# Side-chain preferences of a minibinder against a protein prenyltransferase alpha subunit

The target is a protein prenyltransferase alpha subunit from flowering plants (Mesangiospermae), possibly a single domain of it. The site is a largely helical surface near the C-terminus of this sequence, where aromatic and aliphatic side chains lie among charged ones.

Target sequence: MMRENTCTEEKAMDLLNQLEFILESDPLIDEVGFIHPSQFVTLSEEVDGSYTLSEHGNSNHEMFDVNALEQKNTKFWNRDHKLGISTQVLLPLFGAAKDSFGAAIRQYKTFTSLSGKPEGQDISCCSSPCVSLESEVMKHSRSLLLLSCDFGTAWNSRKLIVSRKQQLSLFINELLLSELVLSYSPKSEQAWTHRRWVIKMIAGKCSTLEDIIAKESELVEKIAEVYFQLRH

Starting minibinder sequence: MRINEQFKENFEVYIMFVGMRFASPDSEKIRQILLEAVGKGEAEDIQSALDDAARKFTSEDSQMAVLLLKNLLKRSVERAQ

Predicted complex (target, then binder):
């Protein structure tokens, strides 16, 4: 077990890096699906088949090369702002996200505790190292929350950082993250609590009541459609 | 306007998620009032119940919940027509 943990951790970290690369590359992702490996292959075949089927593939080089398919990314699917995650990787992915978030938040808290000294020696900390540590906390907490919607420490850490910085763009990112999480975990008490806090912070500053009601109506309609489909 | 079973089921789900969104202290009372109105089978009964709830429950969260449900009702009626 202990000897295999080092090898398993490297594979799990590679999965986390892939997920986080996708999330950084496509900030407009508005849906996450957890896909059984057999359906995941079918999705990959439809993409290749659509491209190949314009010729009605009937040659060896048009058939699926099993080795090429196995070398393609068979654990994540990202198209049209939708993210698919293979169910076979959820446990190691969650473990890597949790461990990376834990390390990031410990480093952030240690650093901010030391940089709280009144002598002003922390200017470089507030400029560069603080930004890097905040980015790591935000990056890994996002990955963790997509995999575990009620991980309260992750939501609270995001709230802490966003509260300190008071930037509209960060509040908007929190609306989008809570919306994404709620779209497939609509009963998450922590996600709803975080969203209520964000709306309270931006209400009357940069959003009209009409805009808030319109956006919240769209969210409720979206999650109701998903919720109804899941129960049927 | 008469509402069909799909409209009714959808709106019952809307009531649930709006309750989660606002966490009003009166959420369960509002929910019960609206579910009874949905059961009557007319969109106008839901509208009347929302108007009554707005008069009865004056907290900010209750007022916002009623406003959101009024907008959801309007959008649901527009889609049904």
């Amino acid at each position: 077990m202990m000897r295999e943990n080092t090898c398993t951790e490297e594979k799990a970290m590679d999965l986390l890096n892939q997920l986080e690369f996708i999330l950084e590359s496509d900030p407009l992702i508005d849906e996450v699906g957890f896909i059984h490996p057999s359906q995941f292959v079918t999705l990959s075949e439809e993409v290749d088949g659509s491209y190949t089927l314009s010729e009605h593939g009937n040659s060896n080089h048009e058939m699926f090369d099993v080795n090429a398919l196995e070398q393609k990314n068979t654990k994540f699917w990202n198209r049209d702002h939708k993210l698919g995650i293979s169910t076979q990787v959820l446990l190691p992915l969650f473990g890597a996200a949790k461990d990376s978030f834990g390390a990031a938040i410990r480093q952030y808290k240690t650093f901010t505790s030391l940089s709280g000294k009144p002598e002003g020696q922390d200017i470089s900390c507030c400029s560069s190292p603080c930004v890097s540590l905040e980015s790591e906390v935000m990056k890994h907490s996002r990955s963790l929350l997509l995999l575990s919607c009620d991980f309260g420490t992750a939501w609270n850490s995001r709230k802490l950082i966003v509260s300190r910085k008071q930037q509209l763009s960060l509040f908007i990112n929190e609306l989008l993250l809570s919306e994404l999480v709620l779209s497939y975990s609509p009963k998450s008490e922590q996600a709803w609590t975080h969203r209520r806090w964000v709306i309270k912070m931006i209400a009357g500053k940069c959003s009209t009541l009409e805009d808030i009601i319109a956006k919240e109506s769209e969210l409720v309609e979206k999650i109701a459609e998903v919720y109804f489909q899941l129960r049927h | 306007m008469r509402i069909n079973e799909q409209f009714k089921e959808n709106f019952e789900v809307y009531i649930m998620f709006v309750g989660m969104r606002f966490a009003s202290p009166d959420s369960e009372k509002i929910r019960q009032i609206l579910l009874e109105a949905v059961g009557k089978g007319e969109a106008e009964d839901i509208q009347s119940a929302l108007d009554d709830a707005a008069r009865k429950f004056t907290s900010e969260d209750s007022q916002m919940a009623v406003l959101l449900l009024k907008n959801l009702l309007k959008r649901s009626v527009e889609r049904a027509q």

The 81-residue binder meets the site through its helices 1 and 4, and all residues numbered 186 or higher belong to the target. Structures and outcomes alike come from comparing computed predictions, not from measurement. Each round makes one or more swaps in the parent sequence, the best design up to that point.

## 1. A23P

There is reason to expect that A23P makes binding to the target stronger. The binder's A23, in a loop after helix 1, only grazes the target's R196, whereas proline rests against it. The ring offers more nonpolar surface and may also stiffen the loop. P23 joins the parent sequence.

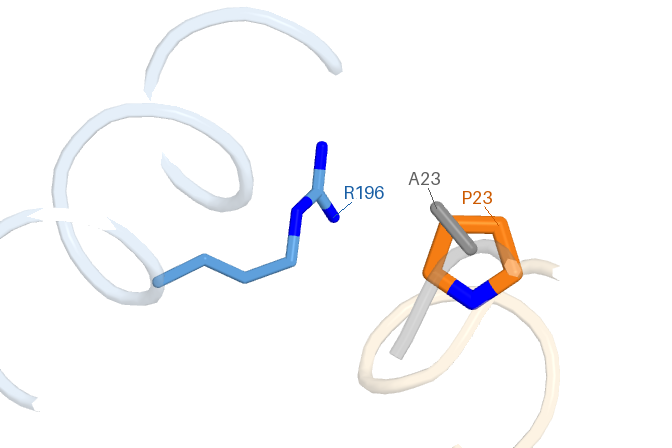
A23P beside the target's R196, with the old side chain in gray, the new one in orange and the target residue in blue. Only one of the repeated predictions is pictured each time, with dashes for its possible hydrogen bonds; the text goes by what most predictions agree on, which may be fewer bonds.

## 2. Y14D

I'd call Y14D a heavy loser for predicted binding. From helix 1, the tyrosine lies across the target's V220, E221 and A224, while aspartate reaches only V220. The swap probably suffers both from losing the ring and from bringing negative charge near E221. Y14 stays.

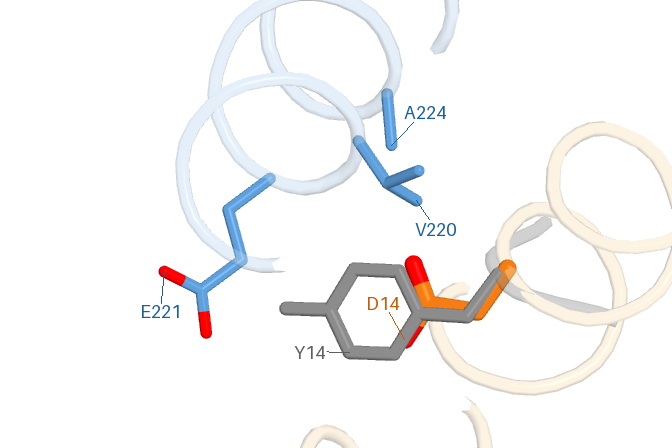
Y14D with the target's V220, E221 and A224.

## 3. E9G and R75Q

With E9G and R75Q present, the binder's hold is predicted to loosen greatly. In the parent sequence, E9 on helix 1 touches the target's F228, and R75 on helix 4 leans on E221 and forms a salt bridge with it. The variant cannot be placed reliably, so its contacts are unknown. Glycine may weaken the helix and glutamine cannot keep the charge pair, but their effects are inseparable here. Neither swap is kept.

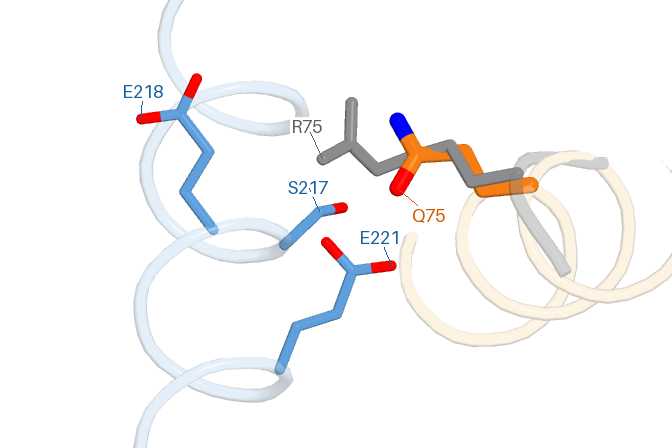
R75Q with the target's S217, E218 and E221.

## 4. N10L and N71L

Predicted affinity for N10L with N71L is classed as improved. On helix 1, N10 scarcely reaches the target's F228, while leucine settles against both F228 and A224, nonpolar partners that suit it. On helix 4, L71 still touches the target's S217 but gives up asparagine's hydrogen bond to it and the contact with I213. Among other shifts, the binder's R75 now hydrogen-bonds to S217. Better packing at position 10 is a plausible cause, although neither swap is tested alone. Both are carried forward.

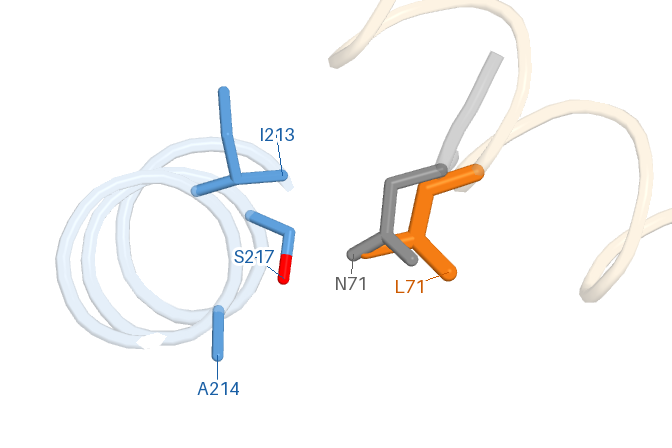
N71L with the target's I213, A214 and S217.

## 5. F17I

What F17I produces in the model is essentially unaltered binding. This helix 1 position keeps the target's V220, I223 and A224, and exchanges P186 and Y227 for W192. A branched aliphatic side chain seems to serve this hydrophobic patch about as well as a ring. The parent sequence retains F17.

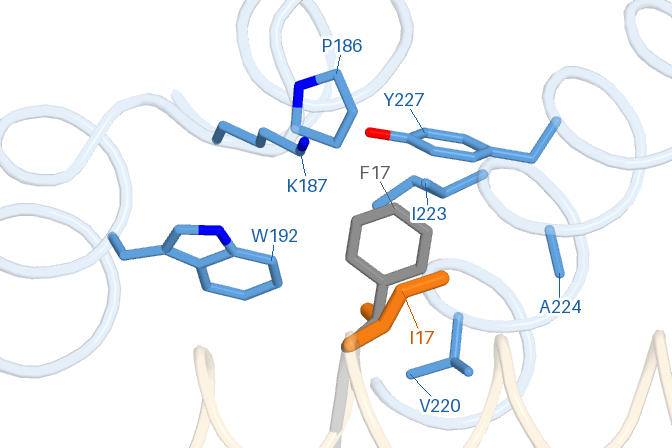
F17I among the target's P186, W192, V220, I223, A224 and Y227.

## 6. R75P

R75P renders the binder far less potent in predicted binding. Arginine supplies a hydrogen bond to the target's S217 and a salt bridge to E221, and proline can offer neither. No dependable arrangement of the complex emerges. Proline is also likely to distort helix 4, so the cost may go beyond the missing contacts. R75 stays.

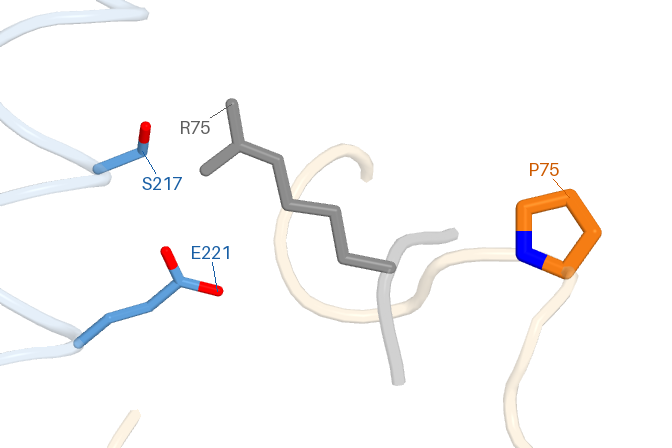
R75P laid onto the parent sequence's pose, beside the target's S217 and E221.

## 7. V18S and L71R

There is reason to expect weaker binding from V18S with L71R. On helix 1, valine sits against the target's V220, whereas serine finds no lasting partner. On helix 4, R71 reaches the target's I213, A214 and S217 and hydrogen-bonds to S217, while the binder's R75 loses its own bond there. Lost hydrophobic packing at position 18 may outweigh these additions, though either swap could be responsible. Both are dropped.

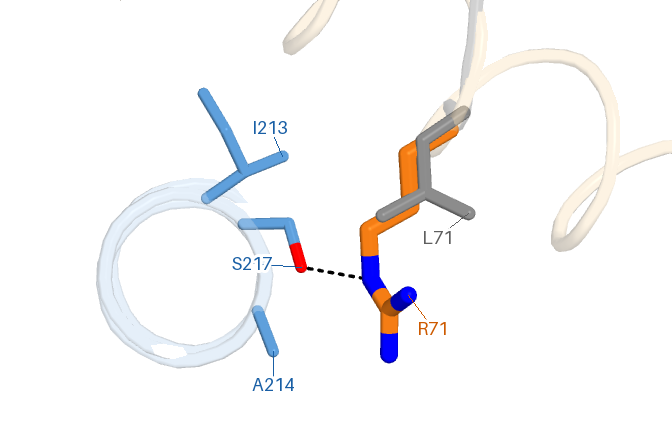
L71R with the target's I213, A214 and S217.

## 8. R21L

I'd call R21L a winner for predicted binding. At the end of helix 1, arginine touches the target's W192 and forms a salt bridge with E216, but lies close to the positive R195. Leucine fits among W192, R195, R196, I199 and E216, and the binder's D61 gains a salt bridge to R196. Relief of repulsion and packing against the nonpolar parts of these side chains probably repay the lost charge pair. L21 enters the parent sequence.

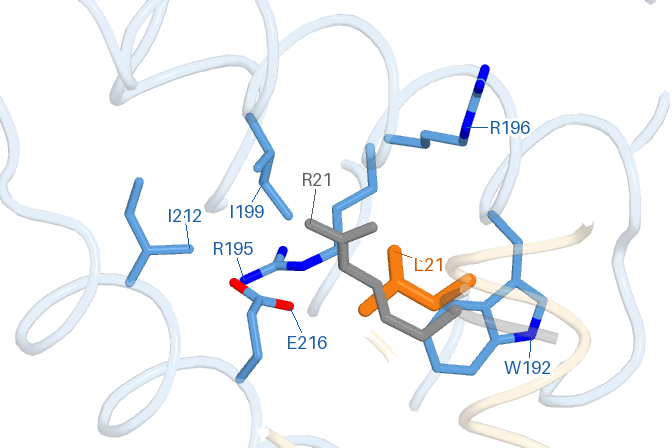
R21L among the target's W192, R195, R196, I199, I212 and E216.

## 9. L21Y and L71N

With L21Y and L71N present, the binder's hold is expected to stay about the same. Y21 keeps most of leucine's target neighbors, loses I199, and adds a hydrogen bond to E216 and a backbone one to R196. On helix 4, N71 recovers its hydrogen bond to the target's S217. Polar bonds may compensate for lost packing, or the swaps may offset each other. Both leucines remain.

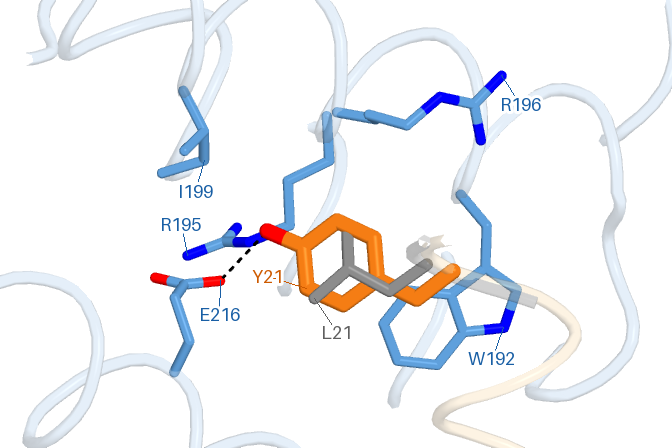
L21Y among the target's W192, R195, R196, I199 and E216.

## 10. Q6E

Predicted affinity for Q6E is classed as essentially unaltered. Early in helix 1, glutamine and glutamate both lie against the target's F228. Their similar shapes apparently matter more here than their difference in charge. Q6 is retained.

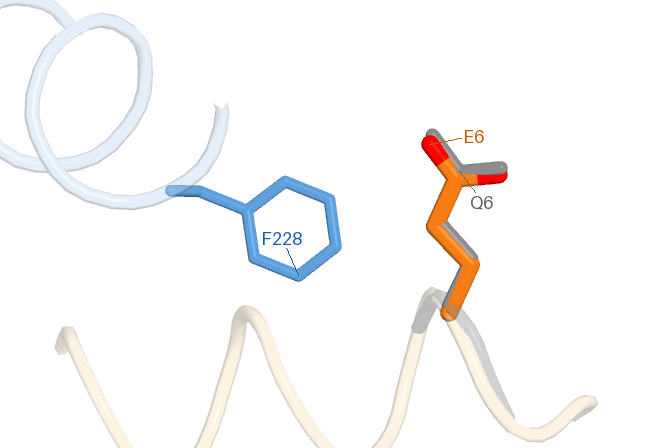
Q6E beside the target's F228.

## 11. E9N

What E9N produces is much the same computed binding. E9, on helix 1, touches the target's F228 and hydrogen-bonds to H232. Asparagine keeps only F228, and the binder's L10 slips away from that ring. The bond to H232 therefore appears dispensable, but with no gain from the swap, E9 stays.

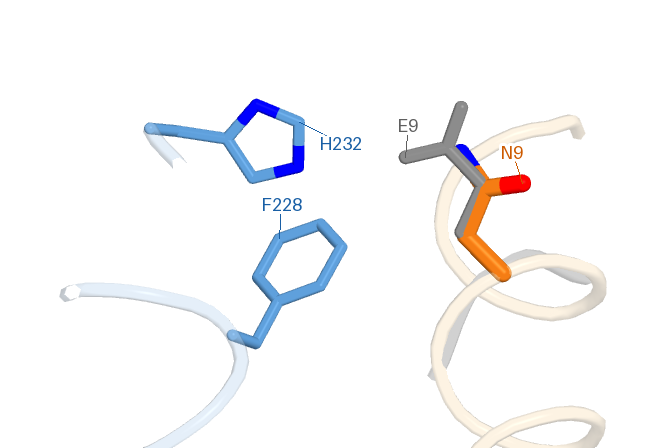
E9N with the target's F228 and H232.

## 12. L21D

L21D renders the design a far weaker binder in the prediction. Leucine joins the end of helix 1 to the target's pocket around W192 and I199, and with aspartate the binder has no trustworthy placement. A short, charged side chain would presumably fill the pocket poorly, be costly to bury and repel E216. L21 is kept.

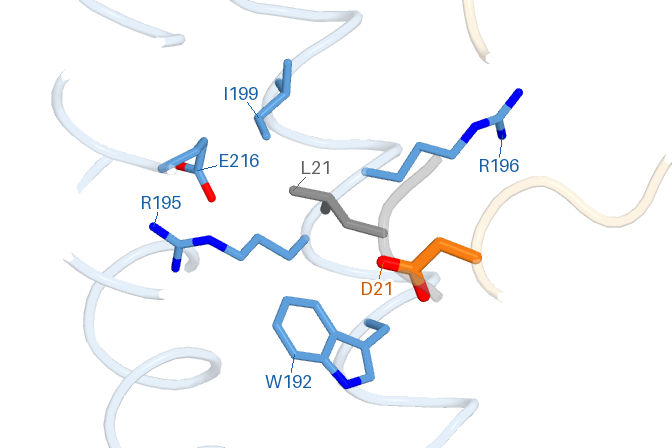
L21D laid onto the parent sequence's pose, among the target's W192, R195, R196, I199 and E216.

## 13. V13W

There is reason to expect that V13W makes binding neither stronger nor weaker. Despite its size, tryptophan on helix 1 meets the same target residues as valine, A224 and Y227, while contacts elsewhere are both gained and lost. The position seems to accept bulk without rewarding it. V13 remains.

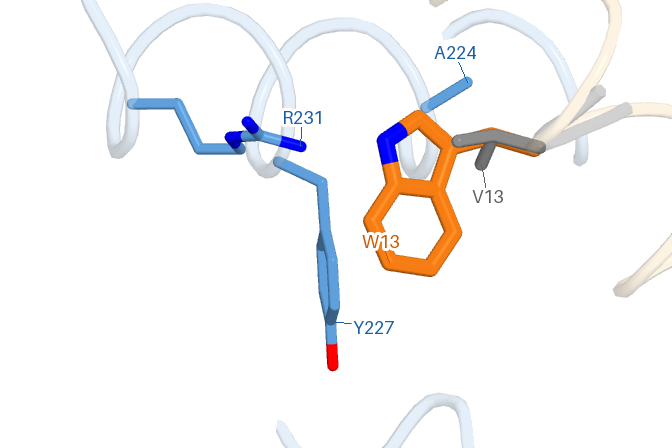
V13W with the target's A224, Y227 and R231.

## 14. D61N

I'd call D61N neutral for predicted binding. On helix 4, the salt bridge to the target's R196 dwindles to a glancing contact, while the binder's M20 and L21 gain backbone hydrogen bonds to that arginine. Either these compensate or the bridge contributes little. The parent sequence keeps D61.

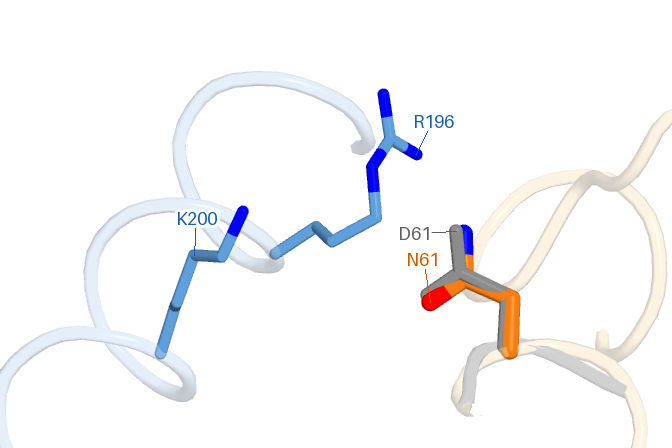
D61N with the target's R196 and K200.

## 15. L21E

With L21E present, the binder's hold is predicted to loosen. Glutamate keeps the target's W192 and makes a backbone hydrogen bond to R196, but loses the rest of leucine's packing and sits near the like-charged E216. The penalty is smaller than for aspartate, perhaps because the longer chain preserves some nonpolar contact. The swap is not adopted.

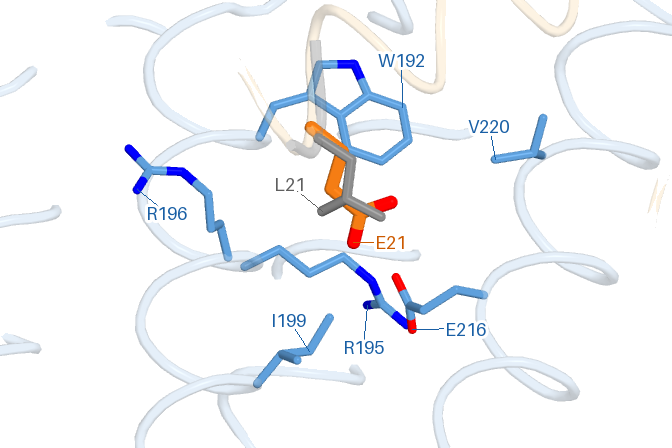
L21E among the target's W192, R195, R196, I199, E216 and V220.

## The final design and what the target favors

The best design is that of round 8, carrying N10L, R21L, A23P and N71L. It is predicted to bind far better than the starting design, and its interface is modelled with confidence.

Final sequence: MRINEQFKELFEVYIMFVGMLFPSPDSEKIRQILLEAVGKGEAEDIQSALDDAARKFTSEDSQMAVLLLKLLLKRSVERAQ

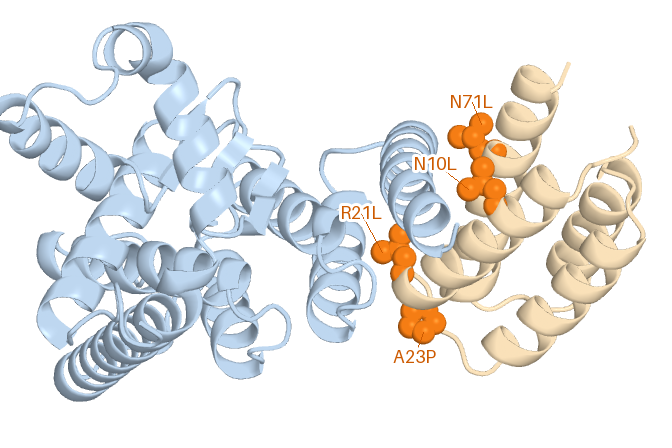
The final complex, with the target in pale blue, the binder in pale orange and the side chains that differ from the start as orange spheres.

The predictions favor a hydrophobic face on binder helix 1, where L10, V13, Y14, F17 and V18 cover the target from V220 to F228. They also favor a sizeable uncharged residue at position 21, such as leucine or possibly tyrosine, in the pocket by W192, and proline at position 23 against R196. On helix 4, M64, L67, L68, L71 and L72 cover the target from L209 to E221, while R75 and R79 pair with E221. Of these, only positions 71 and 75 are probed.

The swaps tried alone at binder positions 6, 9, 13, 17 and 61 make little predicted difference. The predictions argue against aspartate at 14, either acidic residue at 21 and proline at 75. On the less direct evidence of paired swaps, they also disfavor glycine at 9 with glutamine at 75, and serine at 18 with arginine at 71.